Side-chain preferences of a nanobody modelled against a glyoxalase-like protein

A lone histidine stands in a loop of the site considered here, on a glyoxalase-like domain-containing protein from Micrococcales. The site also takes in several aspartates, a stretch of helix and a largely nonpolar run of strand and loop. All structures and binding outcomes below are computed predictions, and none comes from an assay.

The target sequence is: MRIIRQAFTMVPTTDLSESIAAYVAGGLEVLWHPDSHTTLLGANQRACVMVEDDLTERDLGVGPVLLVDDLSTLTLGDAARLVIPVMNVPVGRYAAIDHAGTVLRYLDLTMCEDNLRIWFETPKLA

The starting nanobody sequence is: EVQLVESGGGVVQPGRSLRLSCAASGFTGSDGKSHWVRQAPGKGLEWIGNIRRGRTTNYNPSLKSLVTISRDDSTNTLYLQMNSLRAEDTAIYYCARNSYSDSSGKTHLYWGKGTLVTVSS

The predicted pose of the binder on its target:
Amino acid sequence: MRIIRQAFTMVPTTDLSESIAAYVAGGLEVLWHPDSHTTLLGANQRACVMVEDDLTERDLGVGPVLLVDDLSTLTLGDAARLVIPVMNVPVGRYAAIDHAGTVLRYLDLTMCEDNLRIWFETPKLA
Amino acid sequence: EVQLVESGGGVVQPGRSLRLSCAASGFTGSDGKSHWVRQAPGKGLEWIGNIRRGRTTNYNPSLKSLVTISRDDSTNTLYLQMNSLRAEDTAIYYCARNSYSDSSGKTHLYWGKGTLVTVSS
Repeated sequence: MRIIRQAFTMVPTTDLSESIAAYVAGGLEVLWHPDSHTTLLGANQRACVMVEDDLTERDLGVGPVLLVDDLSTLTLGDAARLVIPVMNVPVGRYAAIDHAGTVLRYLDLTMCEDNLRIWFETPKLA
Repeated sequence: EVQLVESGGGVVQPGRSLRLSCAASGFTGSDGKSHWVRQAPGKGLEWIGNIRRGRTTNYNPSLKSLVTISRDDSTNTLYLQMNSLRAEDTAIYYCARNSYSDSSGKTHLYWGKGTLVTVSS
């Protein structure tokens, strides 16, 4: 598994609407708002922040989500444990893994919806 | 002692439906997401979907039309409804739950032992 770059910062919240309003006031735009729990925000056609109203994400706190080439090639060592199982979500495949006390979040673009993929890929000049 | 116990597996003919259950006990902390995951013979884990405390569900896009996840809070039981079963749905089906392990507030992912579903004609 190869790390490419940061995909976005995960920002857990207790009030999705309040958090969205703060980021929009700060200059980000809503890129994707599928439900009452999740909003992706960004700038310059690139994802920056995902706001998530989720108990597990709140426990894990604010932190980066690392874009990887293929999450299925991840090998768990003896001291590594899944905290969030490898999930297929509209932005791709997502997991959180505790590496001996340090939790890292991973995303690959497998099964990423076409209308969302553009927020994670490097733009090319037209 | 925390436990997740899957049930409802067995042999079923193609095209039929099946409902799996996951009974949870011994959980004393705040409740996170509950997941269904399966493992076909000789393959890796495949996430099916999850359900939040507020009952919002998320599904693996390749299975979305075939599965429904629900929860009964009064019995602390998670359900997986599977429709139009195919031979490729033969797998061990696991439930998993994010919950707190102790007073430290650390989240852990707990797993059941699994229930075998065999789709065969």

Numbering is sequential along each chain and follows no antibody scheme. In the starting model, the binder's CDR1 meets target D54 and P85, CDR2 meets H37 and E52 to D54, and CDR3 meets T56, D59, L82, V83 and P85. The framework rests against target M87 and N88. Each mutant is made from, and compared with, the running best, which is initially the starting design.

Evaluated first, H35F is predicted to bind far more weakly than the running best. Binder H35, in CDR1, rests on target P85, whereas the mutant cannot be placed reliably. The larger phenylalanine ring may fit poorly, or the polar nitrogens of histidine may be needed.

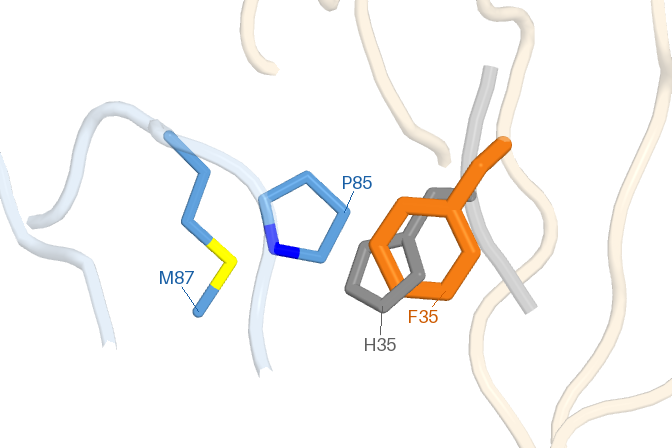
H35F is shown with the old side chain in gray, the new one in orange, and target P85 and M87 in blue. Each close-up shows one of several predicted models, with close polar atoms joined by dashes; the description keeps to bonds found in a majority of the models.

The T107R mutant binds much less tightly in the model. In CDR3, binder T107 lies against target D59 and hydrogen bonds to it through both backbone and side chain. Arginine might seem a natural partner for aspartate, yet no convincing complex forms, perhaps because it is too long for so close an approach.

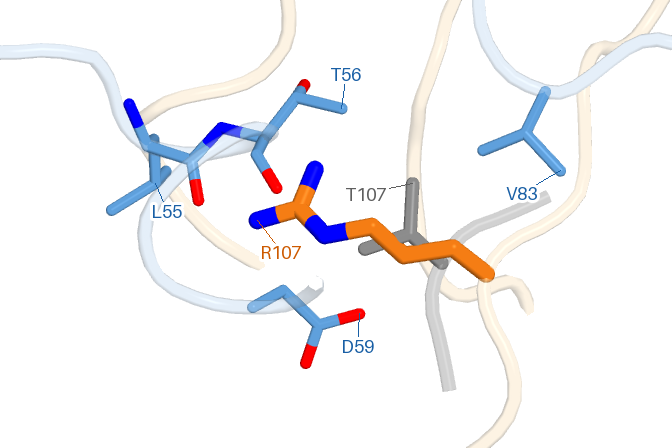
T107R is laid onto the earlier design's pose, with target L55, T56, D59 and V83.

For G32K, the consequence is that predicted binding worsens sharply. Binder G32, in CDR1, only grazes L55 and T56 of the target helix, and with lysine the binder has no settled position. There may be little room for a side chain, or the loop may need glycine's backbone freedom.

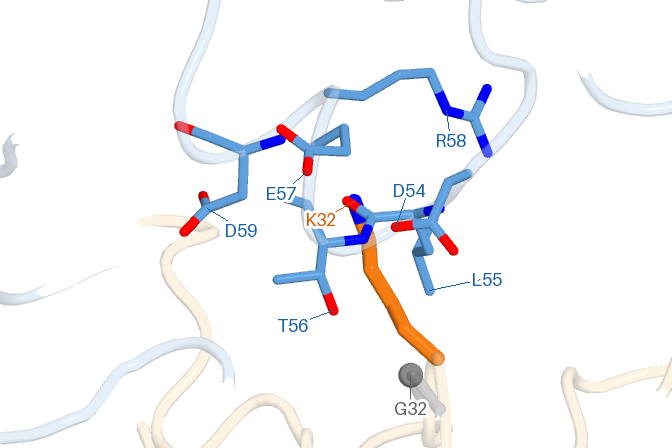
G32K is laid onto the earlier design's pose, with target residues D54 to D59.

In the computational screen, N50P is predicted to weaken binding greatly. Binder N50, in CDR2, makes only glancing contact with target M87, yet the mutant yields no dependable complex. Proline restricts the backbone and lacks an amide hydrogen, so it may distort the binder itself.

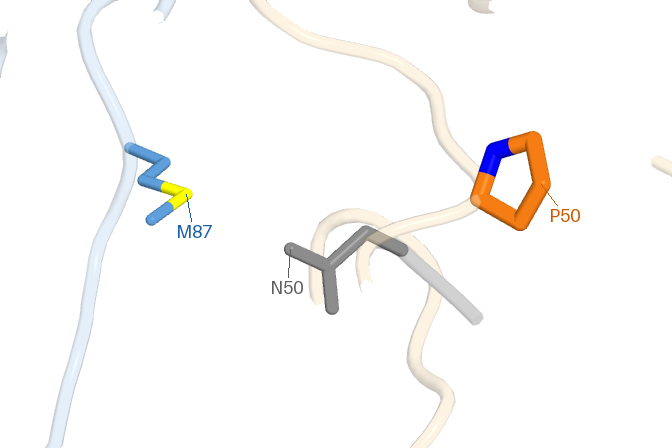
N50P is shown beside target M87.

The T107Y mutant's modelled grip is far looser than that of the running best. Threonine's hydrogen bonds to target D59 give way to an uncertain placement of the whole binder. Tyrosine retains a hydroxyl but holds it much farther out, which suggests, as with arginine, a problem of size.

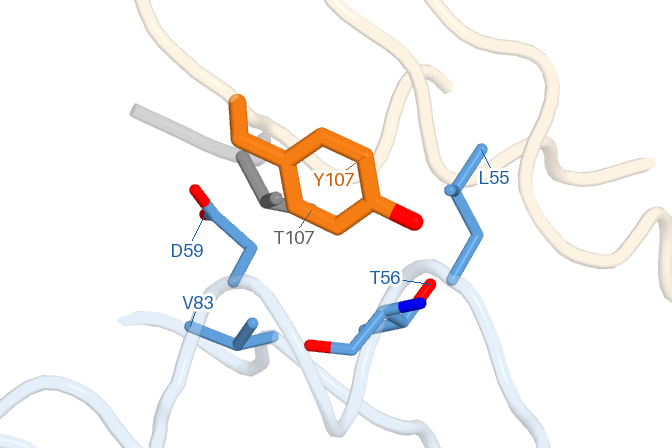
T107Y is laid onto the earlier design's pose, with target L55, T56, D59 and V83.

L109I is a probable impairment, and a large one by prediction. Binder L109, in CDR3, nestles against the nonpolar target residues L82, V83 and P85, while the mutant finds no clear binding mode. Isoleucine matches leucine in size but branches nearer the backbone, so shape appears to matter here beyond hydrophobicity.

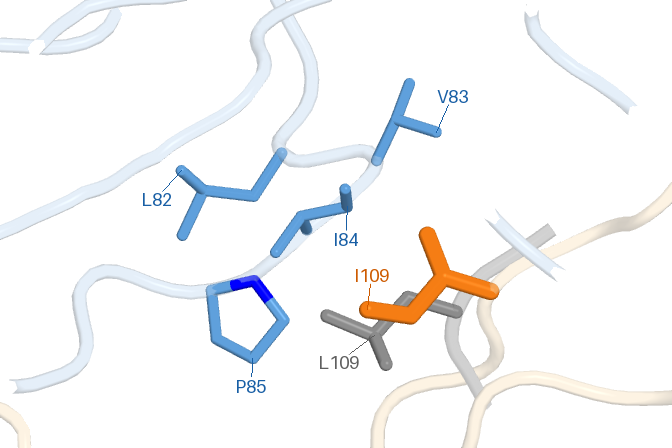
L109I is shown with target L82, V83, I84 and P85.

On evaluation, N98Y is predicted to bind far more weakly. Binder N98, in CDR3, touches target T56 and hydrogen bonds to the backbone of V83. With tyrosine the complex is poorly defined, plausibly because the ring overfills the space between target helix and strand.

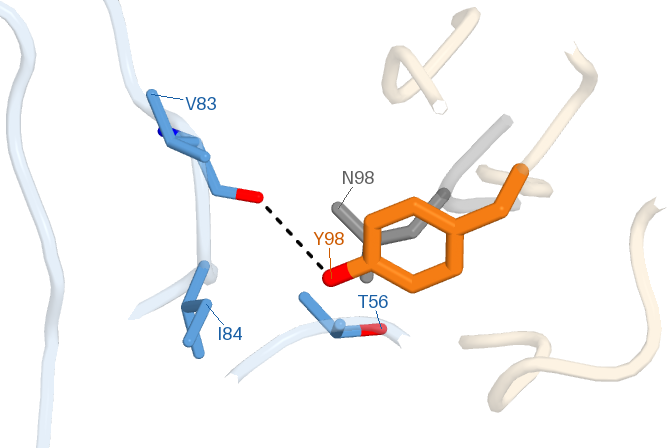
N98Y is shown with target T56, V83 and I84.

The R52H mutant is expected to bind much less tightly. Binder R52, in CDR2, leans on target H37, forms salt bridges with E52 and D54, and hydrogen bonds to the D53 backbone. Histidine is shorter and mostly neutral, and the mutant adopts no reliable orientation on the target.

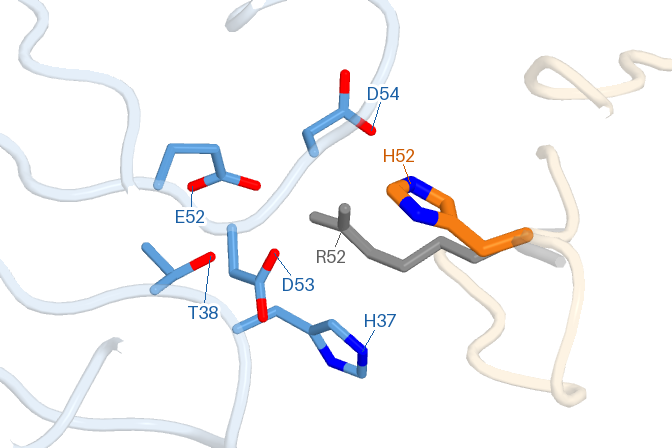
R52H is laid onto the earlier design's pose, with target H37, T38, E52, D53 and D54.

With R52F, predicted binding holds, and the running best stays as it is. Phenylalanine gives up arginine's interactions and makes no lasting target contact, while binder P61 gains contact with target M111. The salt bridges thus appear dispensable, though the contacts do not explain why phenylalanine fares so much better than histidine.

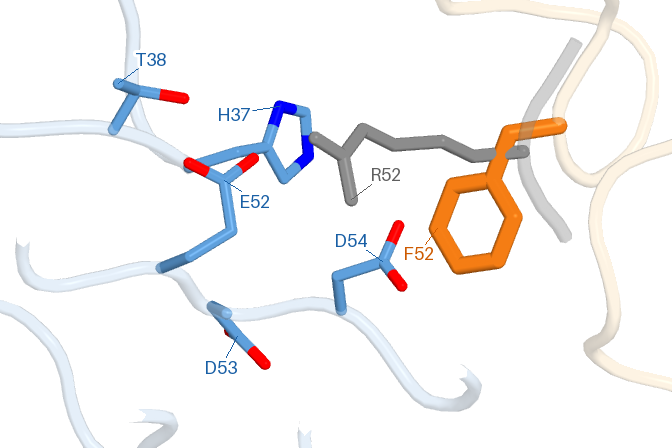
R52F is shown with target H37, T38, E52, D53 and D54.

The screen predicts that R52N greatly weakens binding. A short amide replaces the arginine that reaches target E52 and D54, and no trustworthy complex emerges. Lost charge alone cannot be the cause, since phenylalanine is also neutral. Side-chain bulk may help to support the loop.

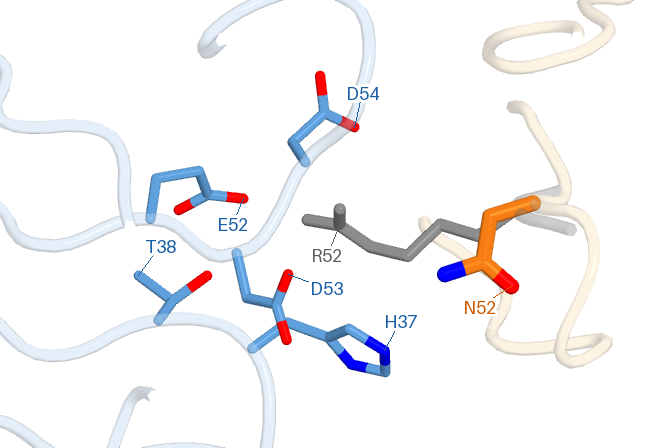
R52N is laid onto the earlier design's pose, with target H37, T38, E52, D53 and D54.

The N98T mutant's computed grip is about as tight as before, and the substitution is not kept. Threonine lacks asparagine's hydrogen bond to target V83 and only brushes that residue and T56. Taken with N98Y, this suggests that compactness matters more than the bond.

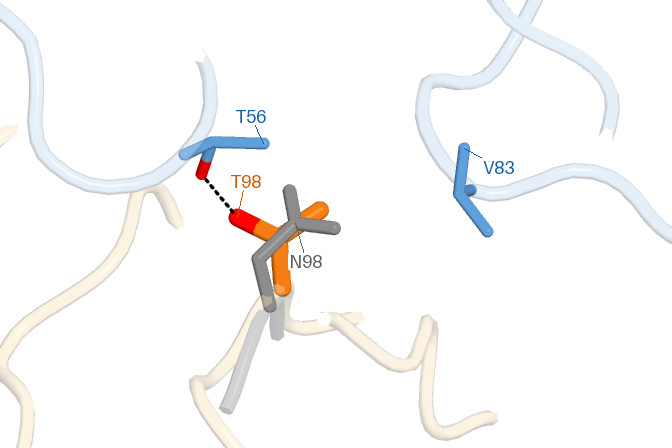
N98T is shown with target T56 and V83.

K33E amounts to a severe predicted impairment. Binder K33, in CDR1, lies against target D54 in a salt bridge, whereas the mutant cannot be positioned with confidence. Glutamate reverses the charge beside an acidic loop, making repulsion a likely cause.

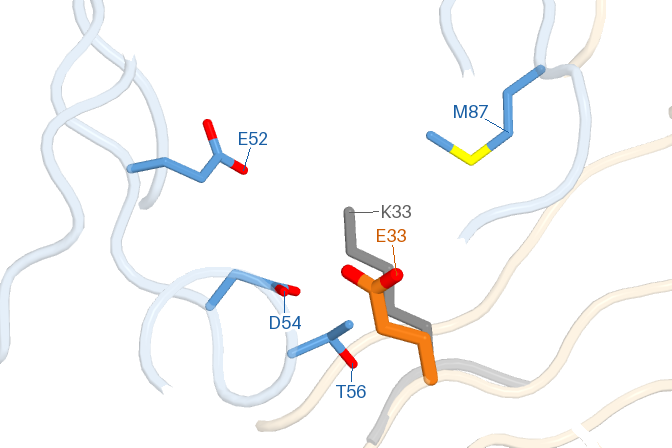
K33E is laid onto the earlier design's pose, with target E52, D54, T56 and M87.

Evaluated at the same position, K33W is predicted to bind far more strongly and becomes the running best. Tryptophan exchanges the salt bridge to target D54 for a hydrogen bond. Binder R52 loses its contact with target H37 and its salt bridge to E52, while binder R55 and P61 settle against target H37 and M111, respectively. The indole may fill the space better while still donating a hydrogen bond, although the surrounding rearrangement could also contribute.

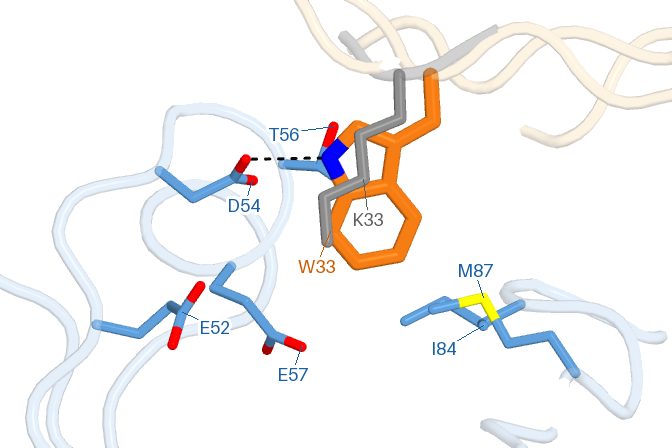
K33W is shown with target E52, D54, T56, E57, I84 and M87.

The N50I mutant is modelled to bind much less tightly than the running best, which now carries W33. Asparagine's light touch on target M87 might seem to invite a nonpolar partner, but isoleucine leaves the binding mode unresolved. Both it and proline may disturb a local structure that asparagine supports.

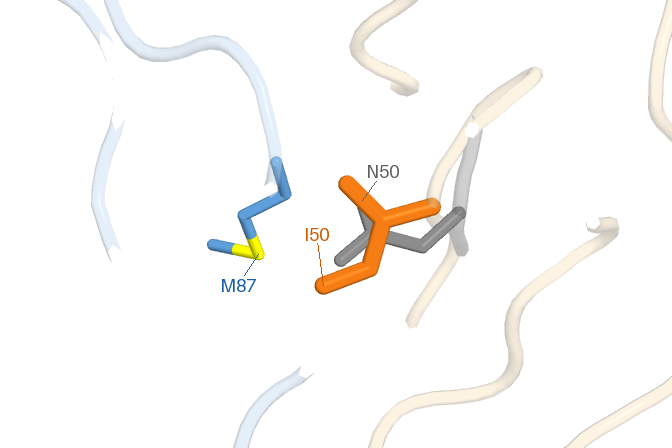
N50I is laid onto the earlier design's pose, beside target M87.

In the case of T107P, predicted binding holds, and threonine is retained. In the running best, binder T107 contacts target D59 and forms a backbone hydrogen bond to it. Proline cannot donate that bond but sits against both D59 and L60. Unlike arginine and tyrosine it is compact, and its packing may offset the loss.

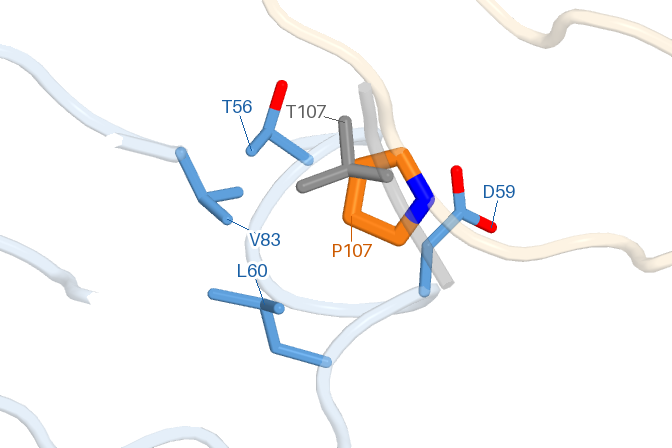
T107P is shown with target T56, D59, L60 and V83.

In the screen, G54Y is predicted to weaken binding and is set aside. Binder G54, in CDR2, has no persistent target contact, whereas tyrosine lies on target H37 and binder R55 loses its contact there. Binder R52 regains its salt bridge to target E52, but binder R53 approaches the similarly charged target R58. Repulsion and the displacement of R55 may outweigh the gains.

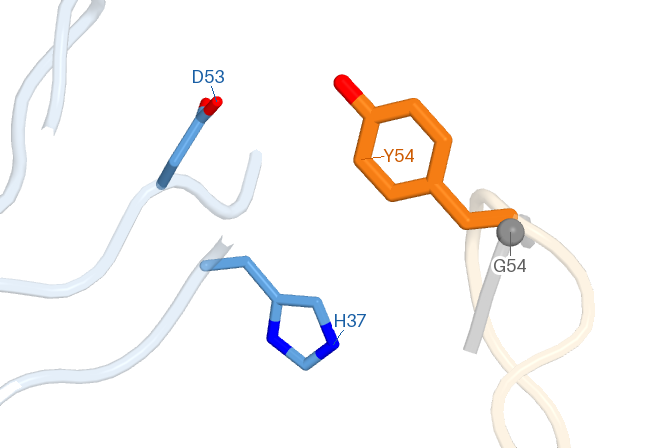
G54Y is shown with target H37 and D53.

The G105K mutant's predicted grip is tighter than before, and it becomes the running best. Binder G105, in CDR3, skims target D59, while lysine keeps no regular contact with the target. The contacts therefore do not explain the gain, though longer-range attraction to the acidic surface is possible.

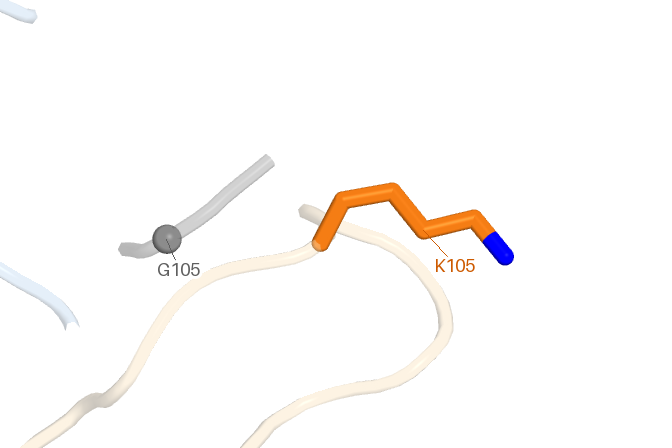
G105K is shown with the old binder laid onto the new pose and no target residue close enough to be drawn.

The best design overall carries K33W and G105K and is predicted to bind far better than the start, with a confidently modelled interface. Its sequence is: EVQLVESGGGVVQPGRSLRLSCAASGFTGSDGWSHWVRQAPGKGLEWIGNIRRGRTTNYNPSLKSLVTISRDDSTNTLYLQMNSLRAEDTAIYYCARNSYSDSSKKTHLYWGKGTLVTVSS

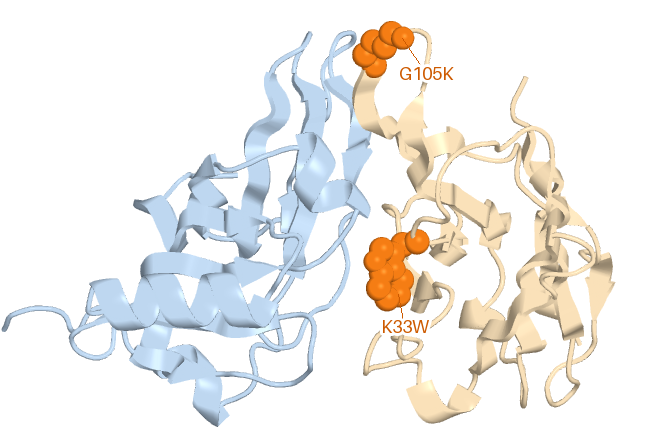
The final complex is shown with the target in pale blue, the binder in pale orange, and the K33W and G105K side chains as orange spheres.

Along the target's nonpolar strand and loop, the predictions favor closely fitted packing. Binder L109 covers target L82, V83 and P85, and binder H35 also meets P85, with even isoleucine and phenylalanine, respectively, making poor replacements. Framework W47 spans target P85 to N88, with binder N60 and P61 alongside, although these positions are untested.

At the acidic loop, the predictions favor a hydrogen-bond donor for target D54 at binder position 33, with tryptophan well ahead of lysine and glutamate far behind. In the final model, binder R55 engages target H37 and the D53 backbone, while binder R52 lies near target R58 without its earlier salt bridges. In the starting background, position 52 accepts arginine or phenylalanine but not histidine or asparagine.

Against the target helix, where binder S30 meets target L55, the predictions favor compact binder residues: glycine at 32, asparagine or threonine at 98, and threonine or proline at 107. Lysine is preferred to glycine at 105 despite having no fixed partner. The changes to avoid, on this computed evidence, are bulky side chains at 32, 98 and 107, negative charge at 33, proline or isoleucine at 50, and tyrosine at 54.